Engineer: The target is 2-amino-4-hydroxy-6-hydroxymethyldihydropteridine pyrophosphokinase from Bacteroidota.

Target sequence: MIDKGLKVALHTVYLSLGSNIGNRKRNMRDAVRYLEANVGTVLRQSDLLETEPWGFASPNLFINMCVCIETPLLPQQLLEVTQAIERKMGRTEKSVGEQYADRIIDIDILLYDSLQIDEPNLQIPHPFMHERDFVMIPLRQILK

Starting minibinder sequence: MSEVERRLEGRLKGFARVAMGMIFDELGIDVDAFRKVSSSYRRDGNVLRYRVLYRNDEGREVPVHARMTVDDDQKPIEFTLRLRIQ

A model of the two together, with the target as the first chain:
């Protein structure tokens, strides 16, 4: 018999989603479903934005969106869960290393409450987000 | 049922599912092997309670009790979850 309890605060987080292969709109809908099931309540979603690939050559255009989620997950747990969703949906190995590649789904953590986190595997606010229109345009639609 | 109450119930249920997944992950147990059998929801003042029973194909049961407290403006301020694996 295992008996476990958990007491947590609820946190407001902002994520960026991107897709440029396969049925991109279905990929976005599936990602939101996985996020609601595994991360928390989606409070707001931006419109989809279509953009050229950033940092590599590809004939495949991206679509991007941002979501605001209320979650009991801590920052490292949130990172682990979003990475698990990417793997389950089939992120390619070429997204590892110095070169970006085509992706069924990318999920990036932008903001977590008002925290600043600078760990080797996790930086919040996301570095360079302010310089990326494919992040900032949808994010501004849902920021409060 | 008011729109505010509907949203709070949905949030409590969502948080319960996420917190259950966190505990199962720590224990190495596949949460996707379990299905909801029954559930109930009750609000008692500023305390919202959700009880749900999960079961897998082997008949293993997990009763889950979730509680959320809201302030006078109906903003969630606390969430707890307790479960047992039988």
């Amino acid at each position: 018999m295992i008996d476990k309890g958990l007491k947590v605060a609820l946190h407001t987080v902002y994520l960026s989603l991107g897709s440029n292969i396969g049925n991109r709109k279905r990929n976005m809908r599936d990602a939101v479903r996985y996020l609601e099931a595994n991360v928390g309540t989606v409070l707001r979603q931006s419109d989809l934005l279509e953009t050229e690939p950033w940092g590599f050559a590809s004939p495949n255009l991206f679509i991007n969106m941002c979501v605001c989620i209320e979650t009991p997950l801590l920052p490292q747990q949130l990172l682990e869960v979003t990475q698990a969703i990417e793997r389950k949906m089939g992120r390619t190995e070429k997204s590892v290393g110095e070169q970006y590649a085509d992706r069924i789904i990318d999920i990036d953590i932008l903001l977590y409450d008002s925290l600043q986190i600078d760990e080797p595997n996790l930086q919040i606010p996301h570095p360079f987000m302010h310089e990326r229109d494919f992040v900032m345009i949808p994010l501004r639609q849902i920021l409060k | 049922m008011s729109e505010v109450e509907r949203r709070l119930e949905g949030r409590l249920k969502g948080f319960a599912r996420v917190a259950m997944g966190m505990i199962f992950d720590e224990l190495g147990i596949d949460v996707d092997a379990f299905r909801k059998v029954s559930s109930s929801y009750r609000r008692d003042g500023n305390v919202l309670r959700y009880r749900v029973l999960y079961r897998n194909d082997e008949g293993r049961e997990v009763p889950v009790h979730a509680r959320m407290t809201v302030d006078d403006d109906q903003k969630p301020i606390e969430f707890t979850l307790r479960l047992r694996i039988q």

Analyst: All structures and binding effects discussed here are computed predictions, with no laboratory measurement behind them.

Engineer: The first design changes binder arginine 84 to lysine. The arginine sits on strand 4 and only grazes target Ile2 and Asp3. Any predicted binding penalty?

Analyst: None is predicted, and no bonus either, so the starting design remains the current lead. Lys84 rests against target Asp3, and binder Asp25 is no longer near the like-charged target Glu80. Keeping a long, positive side chain probably changes little.

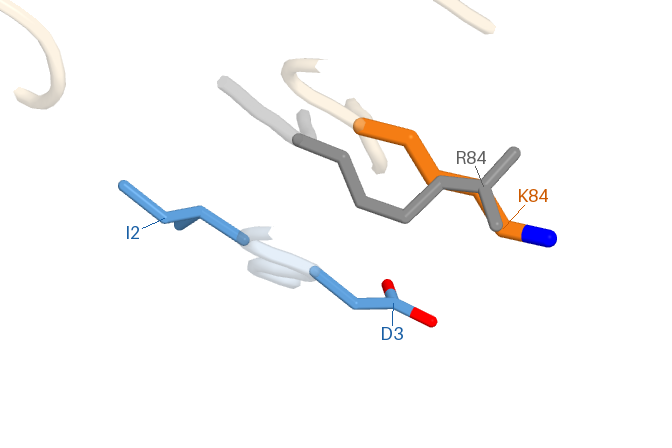
Arginine 84 to lysine, with the old side chain in gray, the new one in orange, and target Ile2 and Asp3 in blue. Throughout, dashed lines are the polar contacts of just the one model drawn; the text counts only contacts that most of the models share.

Engineer: Binder Thr80, on the same strand, lies against target Lys7. Is the threonine 80 to isoleucine variant predicted to be a stronger binder?

Analyst: No, it is expected to bind about as well, and the threonine stays. Ile80 also meets Lys7, while binder Arg17 gains a hydrogen bond to the backbone of target Glu36. Threonine and isoleucine are both beta-branched, which may suit the strand equally.

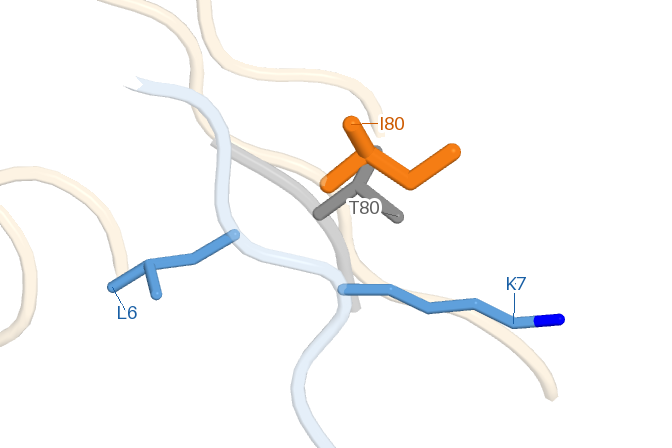
Threonine 80 to isoleucine, beside target Leu6 and Lys7.

Engineer: Next along the binder strand, Leu81 forms a backbone hydrogen bond with target Leu6. Should I expect leucine 81 to arginine to leave binding intact, or change it?

Analyst: Expect a change for the worse, so it is dropped. The variant has no reliable predicted placement on the target, leaving its contacts uncertain. A long, charged side chain might unsettle the packing that positions this strand.

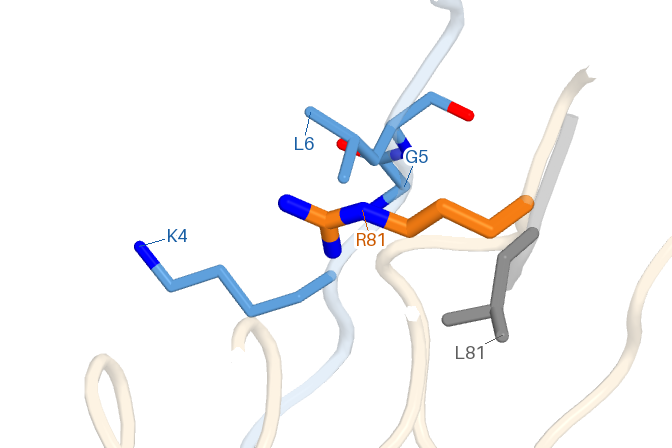
Leucine 81 to arginine, overlaid on the earlier design's pose, with target Lys4, Gly5 and Leu6.

Engineer: At that same position opposite target Leu6, evaluate leucine 81 to tryptophan: better binder, worse binder, or equivalent?

Analyst: A worse binder by prediction, so Leu81 stays. Again, no trustworthy arrangement of the complex emerges. Since both arginine and tryptophan fare poorly, hydrophobicity alone seems insufficient, and the position may need something of leucine's size and shape.

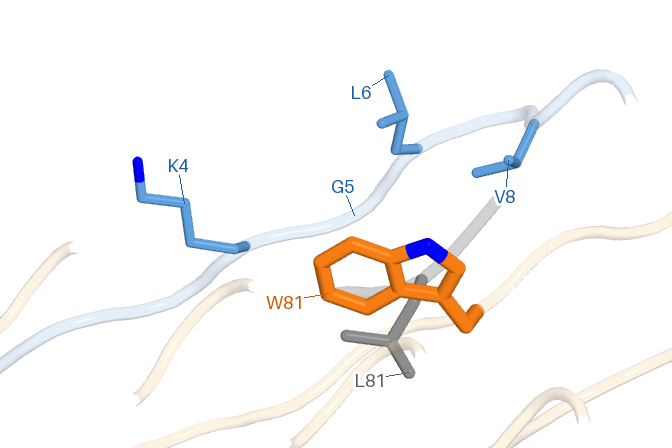
Leucine 81 to tryptophan, near target Lys4, Gly5, Leu6 and Val8.

Engineer: On binder helix 1, Phe15 touches target Leu10, Glu70 and Pro72. Would predicted binding be better or worse after phenylalanine 15 to histidine?

Analyst: Better, the prediction says, and this design becomes the current lead. His15 gives up Pro72 but stays against Leu10 and Glu70, and it adds a hydrogen bond to Glu70. The likely advantage is a ring that still packs while offering the carboxylate a polar partner, which phenylalanine cannot do.

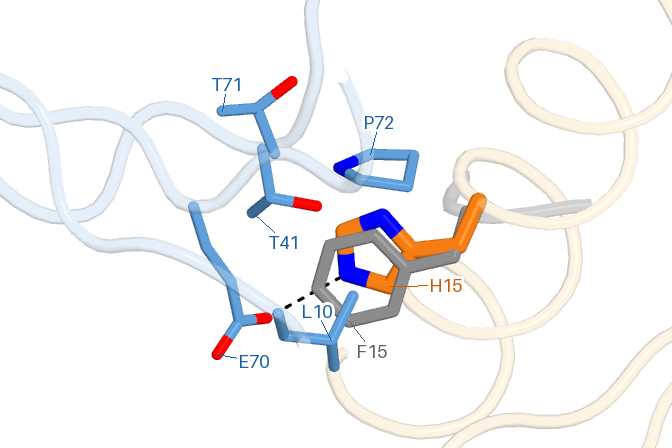
Phenylalanine 15 to histidine, among target Leu10, Thr41, Glu70, Thr71 and Pro72.

Engineer: Binder Leu83, on strand 4, leans on target Lys4 and shares a backbone hydrogen bond with it. True or false: the leucine 83 to lysine variant is predicted to bind less tightly than the current lead.

Analyst: True, predicted binding is weaker, and the leucine stays. Lys83 loses the backbone bond and merely brushes target Asp3 and Lys4. Binder Ile23 also leaves Lys4, while binder Leu27 and Ile85 lose their hold on target Ile2. A positive charge beside Lys4 may help peel the strands apart.

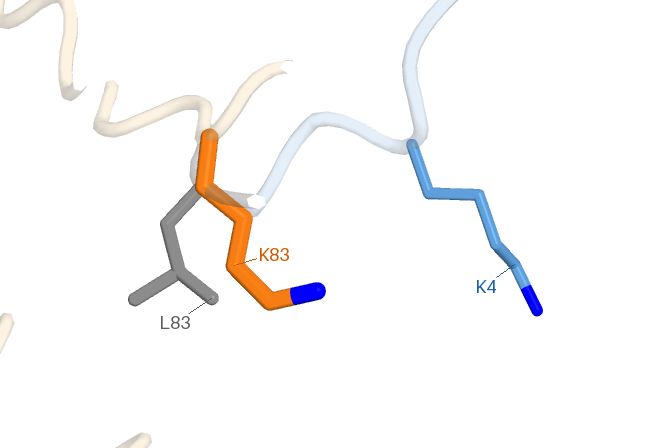
Leucine 83 to lysine, next to target Lys4.

Engineer: Binder Arg11, on helix 1, contacts target Thr41 and forms a salt bridge with target Glu70. Any predicted binding penalty from arginine 11 to glutamine?

Analyst: Yes, a large predicted penalty, so Arg11 is retained. Gln11 still reaches Thr41 and hydrogen-bonds to Glu70, but the charge pairing is gone. That suggests a neutral hydrogen bond is a poor replacement for a positive charge here.

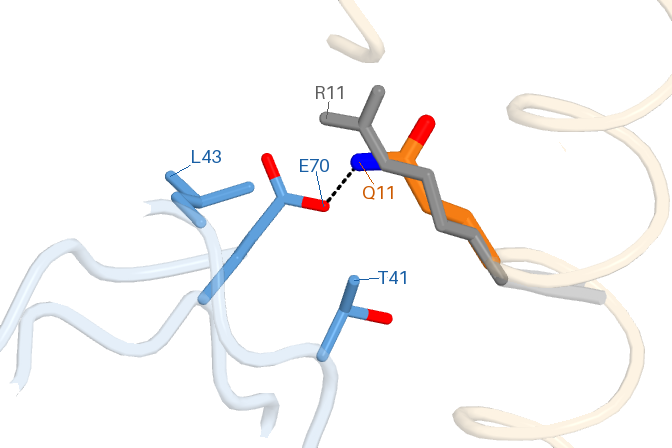
Arginine 11 to glutamine, with target Thr41, Leu43 and Glu70.

Engineer: Back to binder Leu83, with its packing and backbone bond to target Lys4. Is the leucine 83 to histidine variant expected to be a stronger binder?

Analyst: No, its predicted binding is about the same, and the current lead stands. His83 loses the packing but keeps the backbone bond. Binder Ile23, Leu27 and Ile85 lose the same contacts as in the lysine design, so the surviving bond to Lys4 may be what separates the two outcomes.

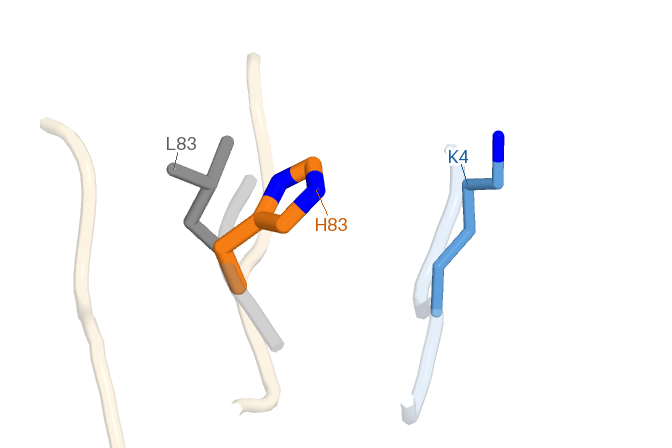
Leucine 83 to histidine, beside target Lys4.

Engineer: Binder Met22, on helix 1, lies against target Pro72 and Leu73. Should I expect methionine 22 to phenylalanine to preserve binding, or change it?

Analyst: Change it, for the worse according to the prediction, so Met22 stays. Phe22 keeps Leu73 but trades Pro72 for target Gln77. A rigid ring probably follows this loop's surface less well than flexible methionine.

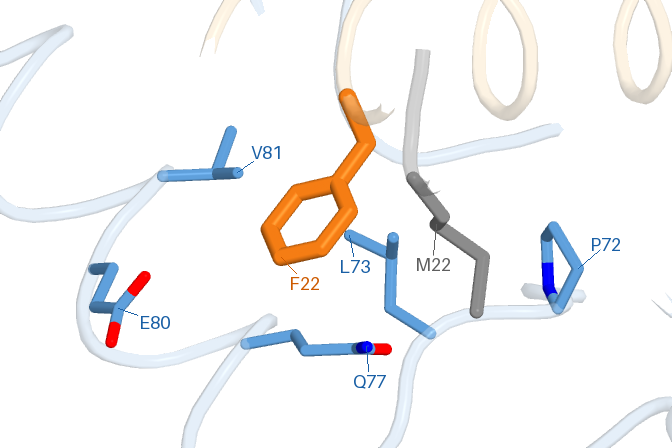
Methionine 22 to phenylalanine, near target Pro72, Leu73, Gln77, Glu80 and Val81.

Engineer: Gln86, at the binder's tail, hardly reaches target Met1. Evaluate glutamine 86 to tryptophan: better, worse, or equivalent?

Analyst: Equivalent in predicted binding, and it is not carried forward. Trp86 does settle against Met1, but chain ends tend to be mobile, so a contact between them may be worth little.

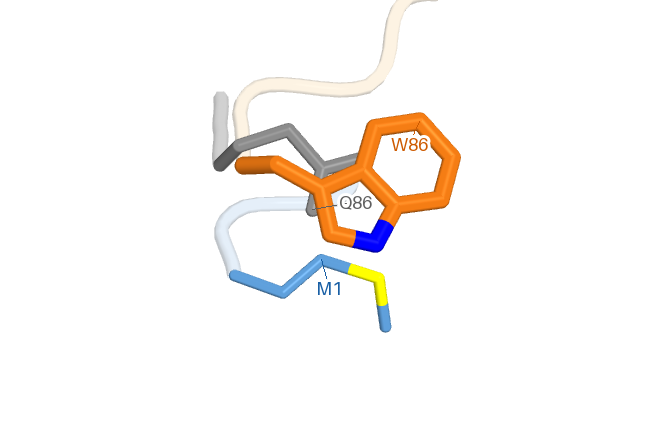
Glutamine 86 to tryptophan, with target Met1.

Engineer: Binder Glu78, on strand 4, lies alongside target Lys7 and makes a salt bridge with it. Would you expect better or worse binding after glutamate 78 to proline?

Analyst: Far worse, by prediction, so the substitution is discarded. The binder cannot be placed with enough certainty to read its contacts. Proline restricts the backbone and lacks an amide hydrogen, so it plausibly distorts the strand that pairs with the target.

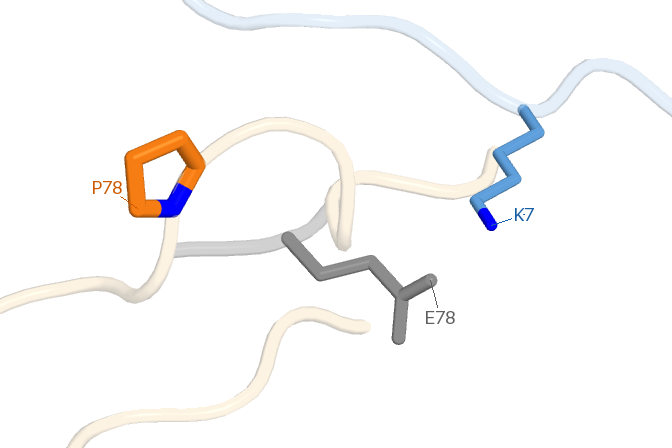
Glutamate 78 to proline, overlaid on the earlier design's pose, with target Lys7.

Engineer: In the current lead, binder Arg84 rests on target Met1. True or false: arginine 84 to glutamate is predicted to loosen binding.

Analyst: False; computed binding is roughly equal, and Arg84 stays. Glu84 only skims target Met1, Ile2 and Asp3. With lysine and glutamate both tolerated, charge appears unimportant at this position.

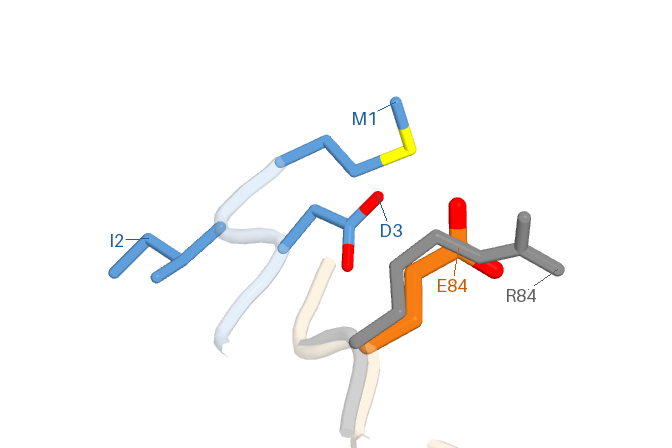
Arginine 84 to glutamate, near target Met1, Ile2 and Asp3.

Engineer: Returning to binder Glu78 and its salt bridge with target Lys7, is any binding penalty expected from glutamate 78 to aspartate?

Analyst: Neither a penalty nor a bonus is predicted, so Glu78 remains. The shorter Asp78 loses the salt bridge and has little contact with Lys7. The bridge therefore looks dispensable, which supports a backbone explanation for the proline result.

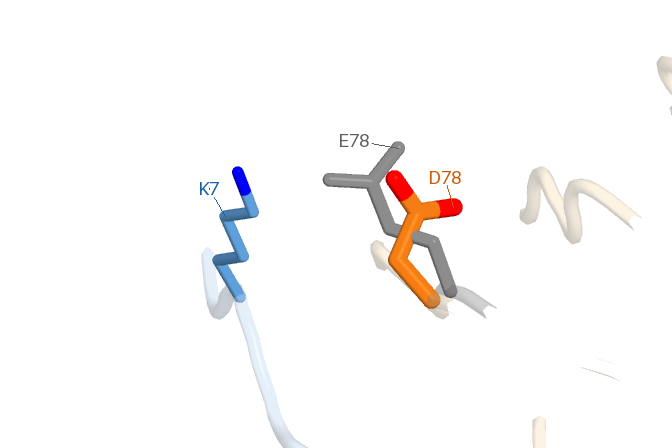
Glutamate 78 to aspartate, beside target Lys7.

Engineer: Binder Phe79, on strand 4, touches target Val8 and Leu10 and has a backbone hydrogen bond with Val8. Is the phenylalanine 79 to aspartate variant predicted to bind more strongly?

Analyst: No, it is predicted to be far weaker and is set aside. The binder shifts, and Asp79 loses those contacts, just grazing target Lys7. Binder Val18 parts from target Asn38 and binder Glu78 from Lys7, although binder Glu26 gains a salt bridge to target Lys4. The likely problem is the cost of burying a charge against a hydrophobic patch.

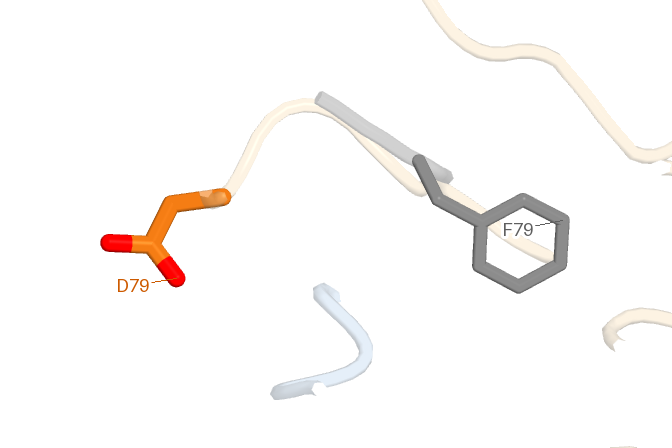
Phenylalanine 79 to aspartate, with the earlier binder overlaid on the variant's pose.

Engineer: Binder Ala19, on helix 1, makes only faint contact with target Leu6 and Pro72. Should I expect alanine 19 to tyrosine to leave binding intact, or change it?

Analyst: Expect a large change for the worse, so Ala19 is kept. No dependable bound arrangement is predicted, so contacts cannot explain the result. One possibility is that alanine sits in a gap too narrow for an aromatic ring.

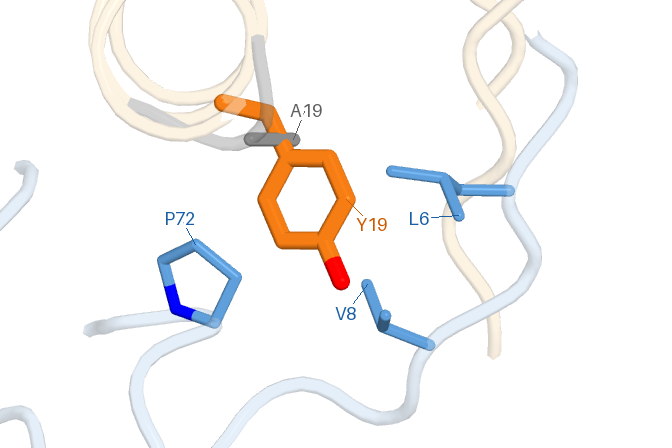
Alanine 19 to tyrosine, among target Leu6, Val8 and Pro72.

Engineer: Consider binder Gln86 again, only just in reach of target Met1. Does glutamine 86 to histidine give a better, worse or equivalent predicted binder?

Analyst: An equivalent one by prediction, leaving the current lead unchanged. His86 lies against Met1, as tryptophan does. Neither ring helps, which suggests this terminal contact contributes little.

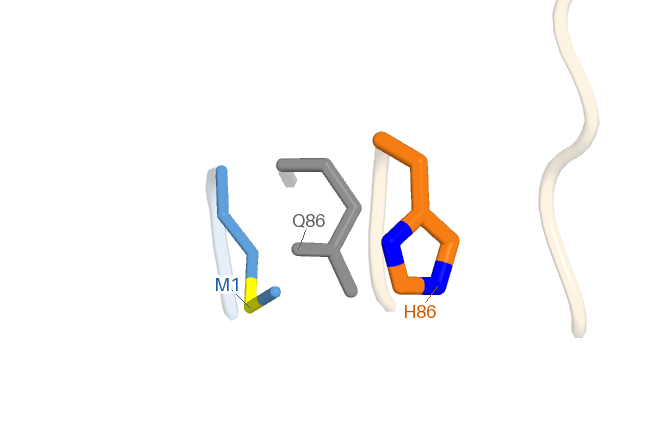
Glutamine 86 to histidine, next to target Met1.

Engineer: Binder Val18, on helix 1, nestles among target Asn38, Val39, Pro72 and Leu73. Would modelled binding be better or worse after valine 18 to isoleucine?

Analyst: Better, as modelled, so Ile18 joins His15 in the current lead. It touches the same target residues, so no new partner accounts for the gain. Its extra carbon probably fills this largely hydrophobic hollow more snugly.

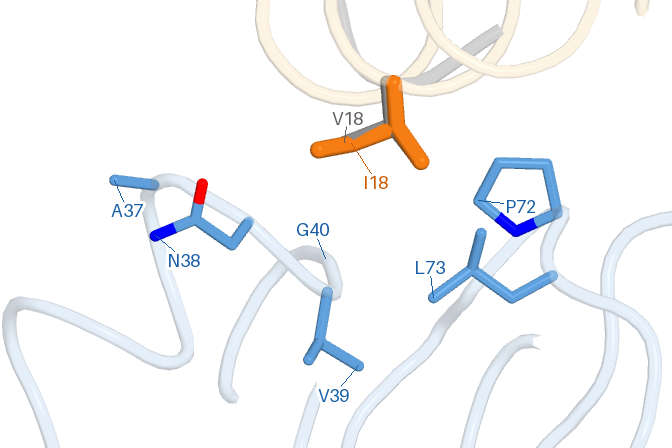
Valine 18 to isoleucine, with target Ala37, Asn38, Val39, Gly40, Pro72 and Leu73.

Engineer: Binder Phe79 still bonds to the backbone of target Val8 and covers Val8 and Leu10. True or false: the phenylalanine 79 to leucine variant is expected to bind less tightly than the current lead.

Analyst: False; it is predicted to bind more tightly and becomes the current lead. Leu79 keeps the backbone bond and packing with Val8 but releases Leu10, which binder Met68 now meets. Binder Pro76 reaches target Glu70, and binder Met22 trades target Pro72 for Leu6. Target Lys7 loses its salt bridge to binder Glu78 and its contact with binder Thr80. Unlike aspartate, leucine keeps the site hydrophobic, and being smaller than phenylalanine may let its neighbors settle closer.

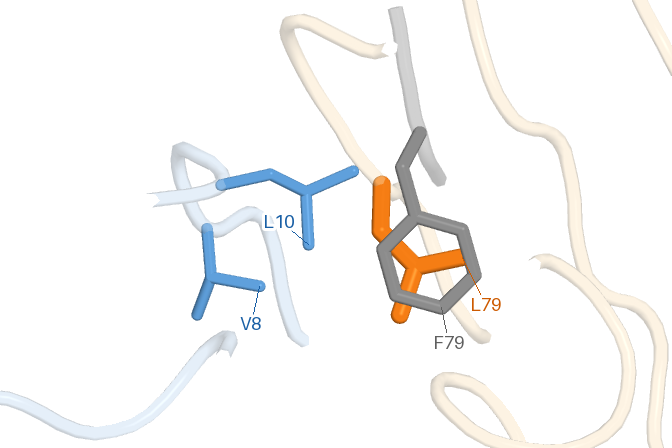
Phenylalanine 79 to leucine, beside target Val8 and Leu10.

Engineer: Binder Leu83 retains its packing and backbone bond with target Lys4. Any predicted binding penalty from leucine 83 to asparagine?

Analyst: Yes, a large one is predicted, so Leu83 stays. Asn83 loses the backbone bond and scarcely meets Lys4. Binder Met22 moves from target Leu6 back to Pro72, binder Ile23 leaves Lys4, and binder Met68 leaves target Leu10. Binder Arg17 gains a hydrogen bond to the backbone of target Ala37, and binder Ala19 meets target Val8, apparently without compensating. Across lysine, histidine and asparagine, the outcome seems to follow whether strand pairing at Lys4 survives.

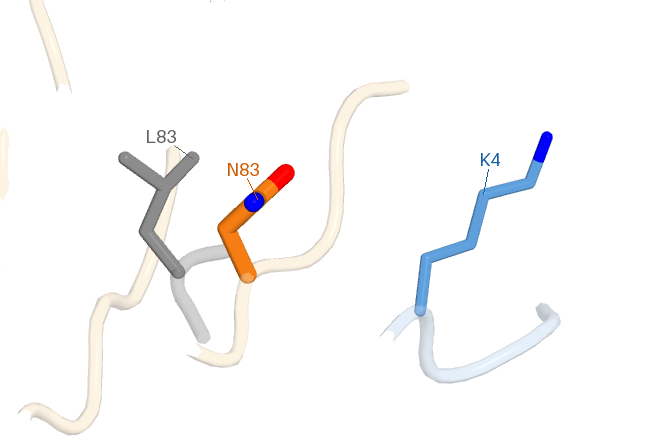
Leucine 83 to asparagine, with target Lys4.

Engineer: Which design is best overall?

Analyst: The one combining phenylalanine 15 to histidine, valine 18 to isoleucine and phenylalanine 79 to leucine. It is predicted to bind far better than the starting design, and its interface is modelled with confidence.

Final sequence: MSEVERRLEGRLKGHARIAMGMIFDELGIDVDAFRKVSSSYRRDGNVLRYRVLYRNDEGREVPVHARMTVDDDQKPIELTLRLRIQ

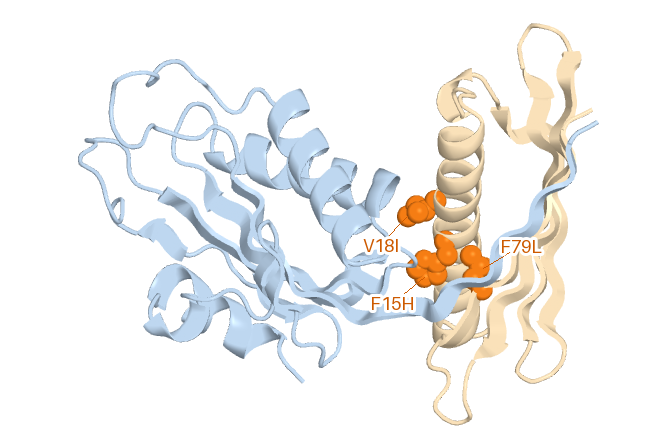
The whole final complex, with the target in pale blue, the binder in pale orange, and side chains that differ from the start as orange spheres.

Engineer: What does this target want from a binder?

Analyst: The predictions favor a strand paired along the target's N-terminal strand, with binder Ile77, Leu79, Leu81, Leu83 and Ile85 making backbone hydrogen bonds to target Leu10, Val8, Leu6, Lys4 and Ile2, respectively. Among the residues tried, leucine does best at 79 and 81, while 83 accepts leucine or histidine.

On the binder's helix, they favor positive Arg11 and hydrogen-bonding His15 facing target Glu70. Around target Pro72 and Leu73, they prefer a snug aliphatic Ile18, a small Ala19 and a flexible, hydrophobic Met22.

They disfavor removing the charge at binder position 11, aromatic bulk at 19 or 22, proline at 78, aspartate at 79, arginine or tryptophan at 81, and lysine or asparagine at 83. The substitutions tried at 80, 84 and 86 make little predicted difference, and the salt bridge at 78 appears optional.